Client: The target is a Peptidase S24-like protein from Paenibacillus, possibly one domain of it, and the starting binder is a nanobody of 126 residues.
Target sequence: MGKFFYRVNDDGMSGDYIHDGDLVLISETQYVSPNEISAIASDLDISRILLRRVTTDGSVYILVPSNPEYELESREEILVVGKVIKKVI
Starting nanobody: QVQLVESGGGLVQAGDSLRLSCAASGRTFLLVAAGWFRQALGKEREFVAVIRLIDGSTYYTDSVKGRFTISRDNAKNTVYLQMNSLKPEDTAVYYCARALRFRLRGLDEPEKYDYWGQGTQVTVSS

This is the structural model for those sequences.
Amino acid sequence: MGKFFYRVNDDGMSGDYIHDGDLVLISETQYVSPNEISAIASDLDISRILLRRVTTDGSVYILVPSNPEYELESREEILVVGKVIKKVI
Amino acid sequence: QVQLVESGGGLVQAGDSLRLSCAASGRTFLLVAAGWFRQALGKEREFVAVIRLIDGSTYYTDSVKGRFTISRDNAKNTVYLQMNSLKPEDTAVYYCARALRFRLRGLDEPEKYDYWGQGTQVTVSS
């Protein structure tokens, strides 16, 4: 599986010291673990990536920010392209 | 991005077995579910079976339960449909499909799938 750098574009994971403008390294994976920060894309060209933890209540997926000023999001479907494995800068 | 190719169809007699294959190529690491659908002449495409890549869970339409088995070989990016105890009613073009998006439900609906194969004909004579 490959790895790629991504320039973060929101503050949703600032509780994990990941801020808008930071560079993170993402490892490509289709798997989701609740303790990891998942990279969720809006489309196949991976033009926008949202970094969130993912859980479920059995009916929907719940996207969990670590920044309390960001709201939880629920979705019936998600496109997972990877997980954050480190902050580069 | 992803191409799916079915193979293994043919003409068989009632009671026979047949194994369909669906090989995926391209950017396959994003695929999270695989399904088989079939379309008999003059009818709408219907769900047959699905396997979820995350946990390997399977689900079958009632008419094939106990006779058909969906499986996968991750190393080959290939999904199989083992069809045992075939009946003339199983005659159809069989299509494989793959989904990119995780879903908790609705994988028996064709519109939930992002990629489709060309189909392979299965004909079961009496």
Where do they meet?

Consultant: Residues are numbered sequentially along each chain as shown, not by an antibody scheme. Every structure and outcome we discuss is a computed prediction; no assay has measured binding. In the starting model, CDR3 does most of the work. The nanobody's F102 packs on the target's Q30, V32, Y61, I78 and V80, and pairs with I78 backbone to backbone. R103 forms a salt bridge with the target's E77, R101 lies against E77, I78 and L79, L104 covers G58 to Y61, and L100 meets L44. From CDR1, F29 packs on the target's M1 and E28, L30 on V81, and V32 on Q30. From CDR2, I54 packs on Q30 and Y31.

Client: Does the L31F and L104E mutant have better predicted affinity than the working design?

Consultant: No, poorer predicted affinity, so the working design stays. L31 only grazes the target's Q30, while L104 packs on G58, S59, V60 and Y61. With both substitutions, the model no longer places the nanobody confidently, so there are no reliable new contacts to read. Glutamate's charge probably suits L104's packing role poorly, but L31F changes at the same time, so the blame can't be assigned.

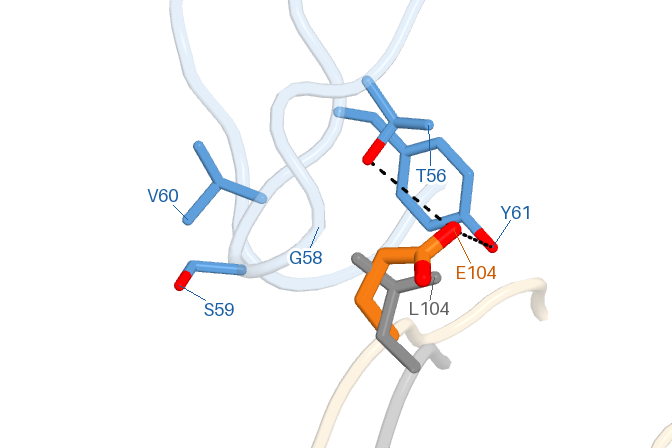
Close-up of L104E, with the old side chain in gray, the new one in orange and the target's T56, G58, S59, V60 and Y61 in blue. Only one of the repeated predictions is pictured each time, with dashes for its possible hydrogen bonds; the text follows the consensus of the predictions, so the two can differ.

Client: Hypothetically, does F102G make the binder worse or better?

Consultant: Worse, by prediction, and it is not carried forward. F102 is the side chain that reaches the target's Q30, V32, Y61, I78 and V80. Glycine has no side chain to fill that space, and the confident placement disappears. The likely reason is the loss of a large aromatic group from the middle of the contact.

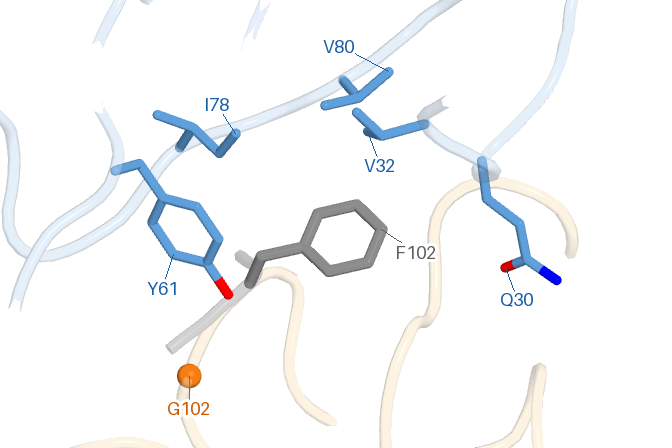
Close-up of F102G, laid onto the earlier design's pose, with the target's Q30, V32, Y61, I78 and V80.

Client: Does the L53K mutant retain, exceed or fall short of the working design's predicted binding?

Consultant: It falls short, and the working design is unchanged. L53, in CDR2, makes only a slight contact with the target's Q30. Lysine swaps a greasy side chain for a charged one, and the model loses its firm pose. So slight a contact doesn't explain the result.

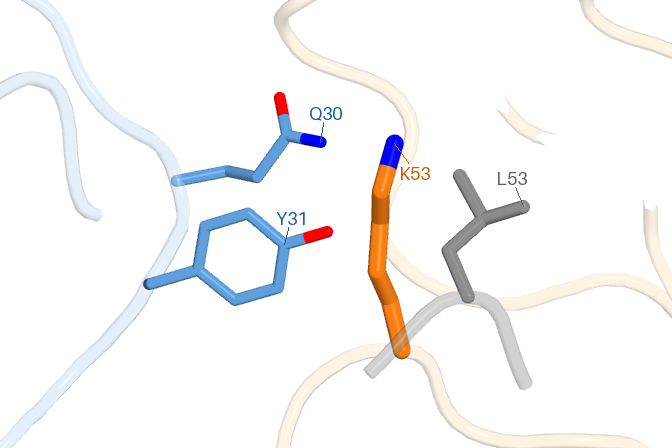
Close-up of L53K, with the target's Q30 and Y31.

Client: Is the F29L and Y115W mutant predicted to bind with better affinity?

Consultant: No, poorer affinity is predicted, and neither substitution is kept. F29 packs on the target's M1 and E28; Y115, late in CDR3, just reaches L44. Leucine is greasy but lacks phenylalanine's ring, and tryptophan is bulkier than tyrosine. Either change could be what costs the model its confidence in the pose, and the pair can't say which.

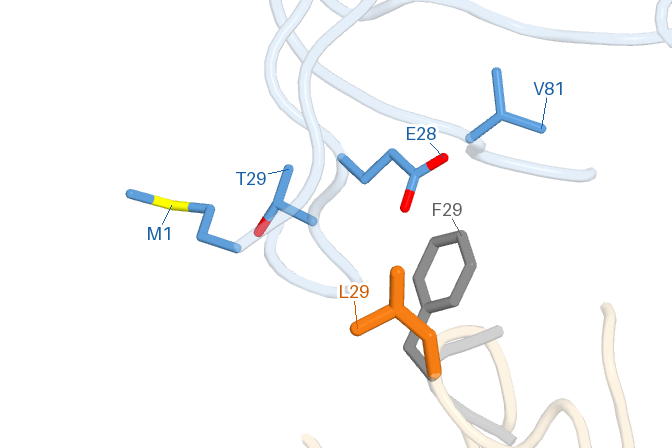
Close-up of F29L, with the target's M1, E28, T29 and V81.

Client: And F29G together with R103W: better or worse?

Consultant: Worse, according to the model, so the working design stands. F29 loses its whole side chain, and with it the means to pack on the target's M1 and E28. R103 loses the positive charge that bridges to the target's E77. No dependable pose comes back. Both losses plausibly hurt, but their shares can't be separated.

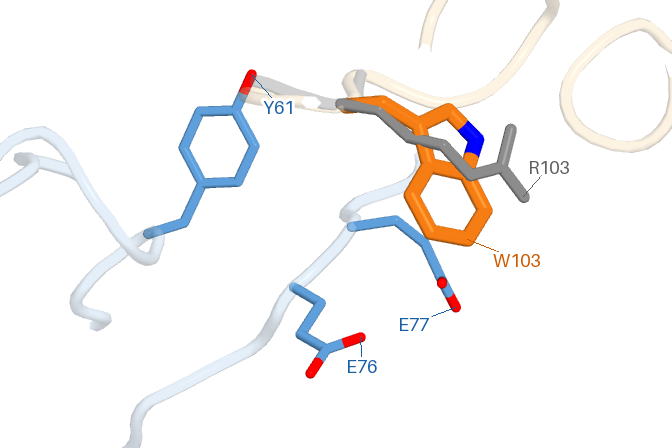
Close-up of R103W, with the target's Y61, E76 and E77.

Client: How does the L30E mutant compare: retains, exceeds or falls short?

Consultant: It falls short in the prediction and is set aside. L30, in CDR1, packs on the target's V81, one greasy side chain against another. Glutamate puts a negative charge there, and the predicted placement becomes unreliable. The mismatch between charge and a greasy neighbor is the likely cause.

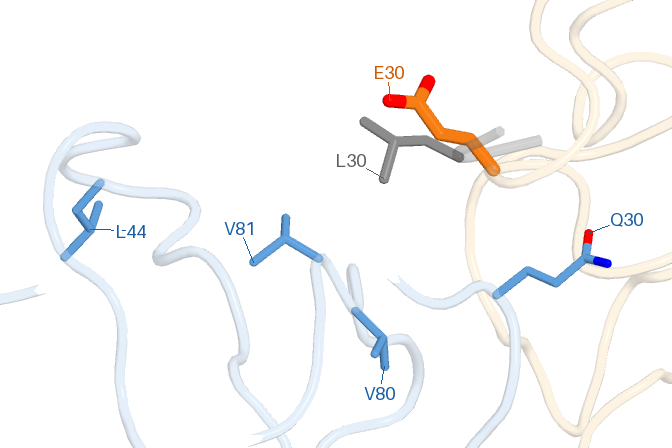
Close-up of L30E, with the target's Q30, L44, V80 and V81.

Client: Does L31Q give better predicted affinity than the working design?

Consultant: No, poorer, and the working design remains. L31 barely meets the target's Q30. Glutamine is polar and similar in size, yet the model can't settle on a pose. The contacts don't explain why so light a touch should matter.

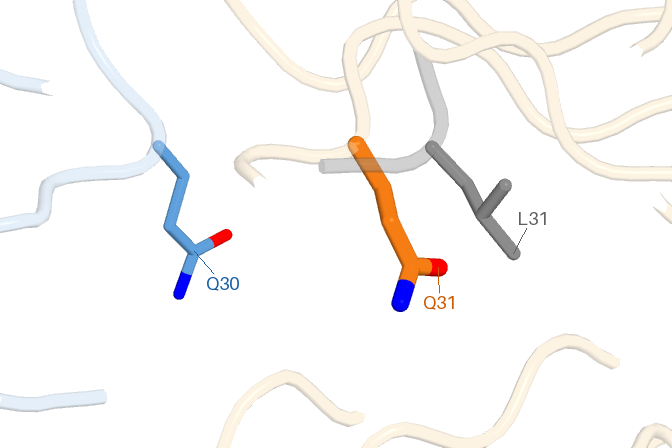
Close-up of L31Q, with the target's Q30.

Client: Would L31R with F102E make the binder better or worse?

Consultant: Worse, as modelled, and the pair is dropped. F102 sits against the target's Q30, V32, Y61, I78 and V80, where glutamate offers a charge in place of an aromatic ring. L31R adds a positive charge beside Q30. Confidence in the pose is lost. F102E is a natural suspect, since F102G also fails by itself, but this mutant doesn't isolate it.

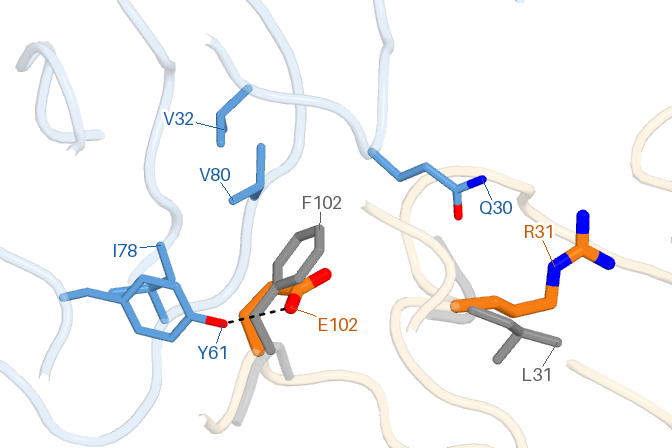
Close-up of F102E and L31R, with the target's Q30, V32, Y61, I78 and V80.

Client: Does R103T retain, exceed or fall short of the working design's predicted binding?

Consultant: It falls short, so R103 stays. This arginine packs on the target's E77 and forms a salt bridge with it. Threonine is short and uncharged, so it can't make that bridge, and the model no longer docks the nanobody with any certainty. Here the substitution stands alone, so the predicted loss belongs to this position.

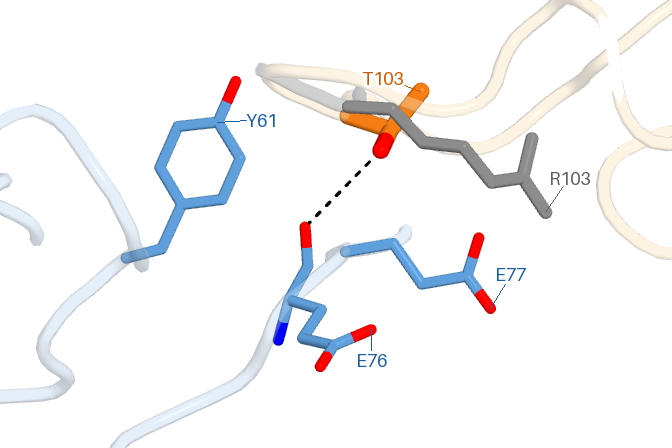
Close-up of R103T, with the target's Y61, E76 and E77.

Client: Is affinity predicted to improve with L31Q and L53Q together?

Consultant: No, it is predicted to be poorer, and the working design holds. Both leucines lightly touch the target's Q30, one from CDR1 and one from CDR2. Making both polar leaves no trustworthy pose. L31Q already fails alone, so this mutant says little about L53Q itself.

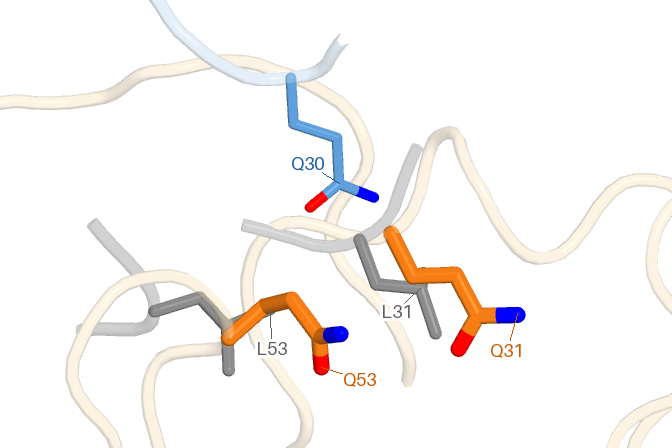
Close-up of L53Q and L31Q, with the target's Q30.

Client: Hypothetically, is the Y115P mutant better or worse?

Consultant: Worse, on the prediction, and not adopted. Y115 has only a marginal contact with the target's L44, so lost contact is a weak explanation. Proline restricts the backbone, which may disturb CDR3 and its many contacts. That is an inference; what the model shows is only that a confident placement is missing.

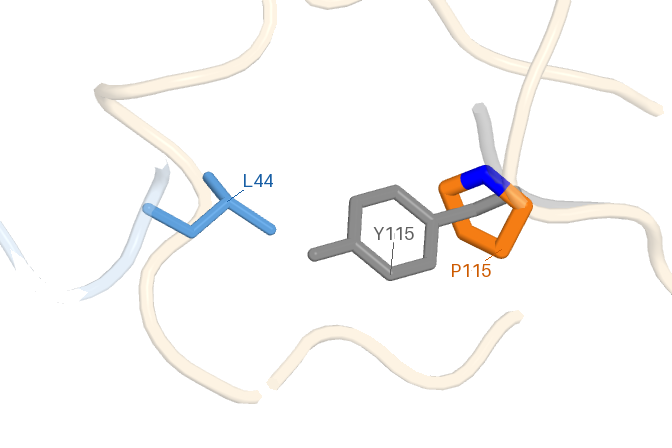
Close-up of Y115P, laid onto the earlier design's pose, with the target's L44.

Client: Where does the L30S and L104A mutant land against the working design?

Consultant: It falls short in predicted binding, and the working design carries on. L30 packs on the target's V81, and L104 on G58, S59, V60 and Y61. Serine and alanine are both smaller than leucine, so greasy surface is lost at two places at once. The pose becomes uncertain, and the two effects can't be told apart.

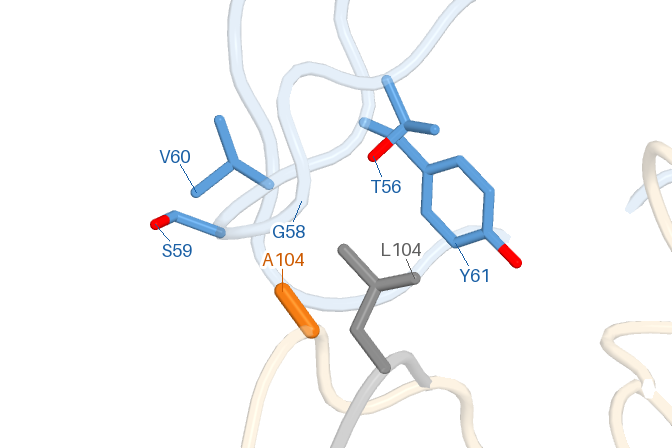
Close-up of L104A, with the target's T56, G58, S59, V60 and Y61.

Client: Does L104D by itself improve predicted affinity?

Consultant: No, poorer affinity again, and L104 is kept. The aspartate is smaller than leucine and negatively charged, a poor replacement for a side chain that packs on the target's G58 to Y61. With no other substitution present, the loss of a confident pose can be tied to this position.

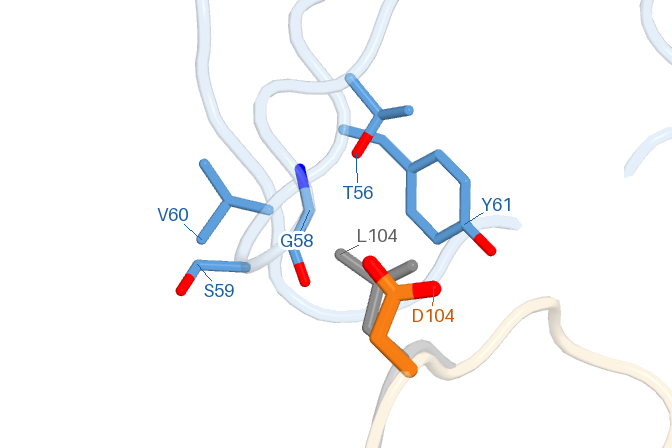
Close-up of L104D, with the target's T56, G58, S59, V60 and Y61.

Client: What about R103K, which keeps the positive charge: better or worse?

Consultant: Worse, the model predicts, and arginine stays. R103 packs on the target's E77 as well as bridging to it. Lysine could in principle still pair with E77, yet no firm pose emerges. Positive charge alone therefore seems not to be enough here; arginine's larger head group may matter too.

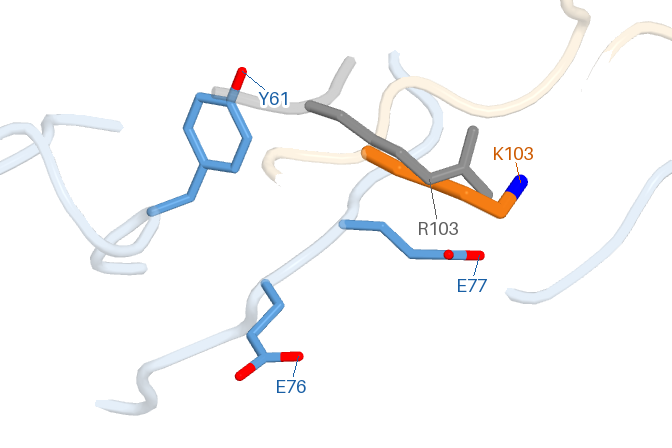
Close-up of R103K, with the target's Y61, E76 and E77.

Client: Does the I54S and R101Y mutant retain, exceed or fall short of the working design's predicted binding?

Consultant: It exceeds it, and becomes the new working design. I54 packs on the target's Q30 and Y31; S54 keeps only Y31. R101 packs on E77, I78 and L79, and Y101 packs on the same three. Tyrosine's aromatic ring may suit that mixed patch better than a second arginine near E77, but the substitutions arrive together, so neither earns the credit alone.

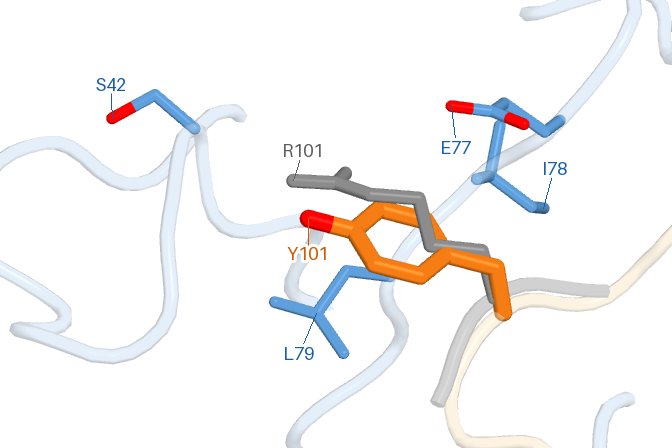
Close-up of R101Y, with the target's S42, E77, I78 and L79.

Client: Starting from that design, does L53F give better predicted affinity?

Consultant: Yes, better, and F53 joins the working design. The direct contact hardly changes: leucine and phenylalanine both lightly touch the target's Q30 and Y31. Elsewhere, the nanobody's framework residue R72 gains an H-bond to Q30, while S54 stops packing on Y31. This mixed exchange doesn't clearly explain the gain.

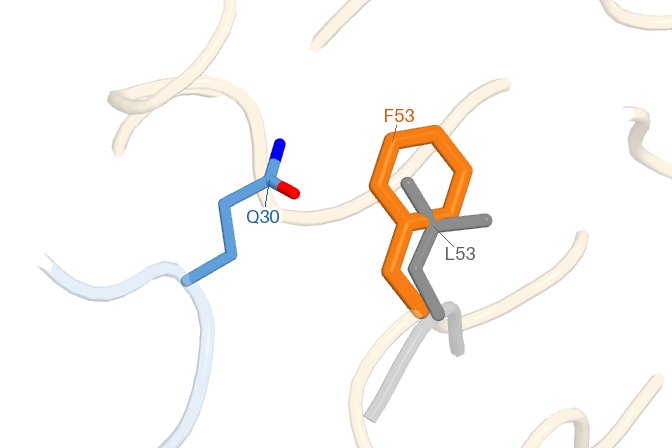
Close-up of L53F, with the target's Q30.

Client: And L100A on top of that: better or worse?

Consultant: Better, by prediction, and it is carried forward. L100 packs on the target's L44, whereas A100 only brushes L44, I78 and L79. In exchange, the nanobody's Y101 and D114 now pack on L44. The smaller alanine may make room for them.

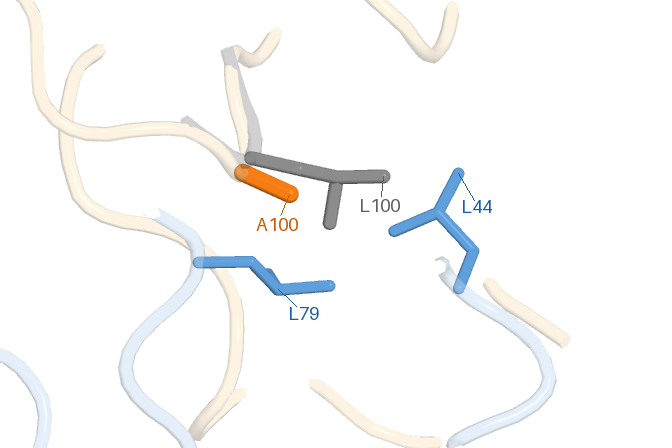
Close-up of L100A, with the target's L44 and L79.

Client: So which design is the best overall?

Consultant: This last one, which carries L53F, I54S, L100A and R101Y. It is predicted to be far better than the start, with a confident interface.
Best design: QVQLVESGGGLVQAGDSLRLSCAASGRTFLLVAAGWFRQALGKEREFVAVIRFSDGSTYYTDSVKGRFTISRDNAKNTVYLQMNSLKPEDTAVYYCARAAYFRLRGLDEPEKYDYWGQGTQVTVSS

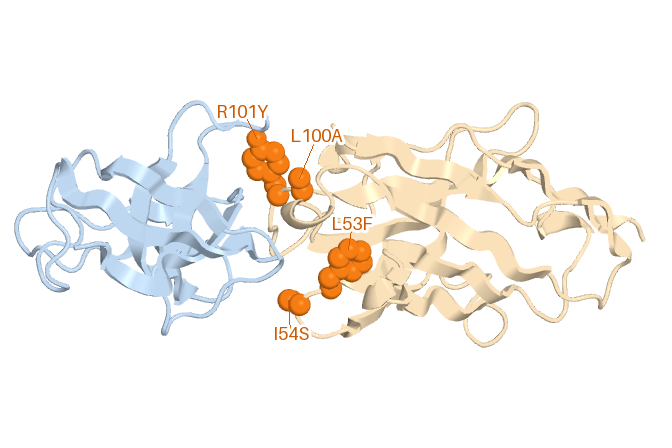
The whole final complex, with the target in pale blue, the binder in pale orange and the side chains that differ from the start as orange spheres.

Client: What does this target want from a binder?

Consultant: The predictions favor a CDR3 that keeps three residues. At 102, a large aromatic side chain suits the target's Y61, I78 and V80; glycine fails alone, and glutamate fails alongside L31R. At 103, arginine suits E77; threonine and lysine each fail alone. At 104, a greasy leucine suits G58 to Y61; aspartate fails alone, while glutamate and alanine fail in pairs.

Beside them, tyrosine at 101 and a small alanine at 100 are favored around L44, I78 and L79, though R101Y is only tested with I54S. In CDR1, leucine at 30 suits V81, and a negative charge there is best avoided. Leucine at 31 is also worth keeping, though its side-chain contacts don't show why. F29 looks useful, but it is never tested alone. In CDR2, position 53 favors phenylalanine over leucine, and lysine fares badly. At 115, proline is one to avoid.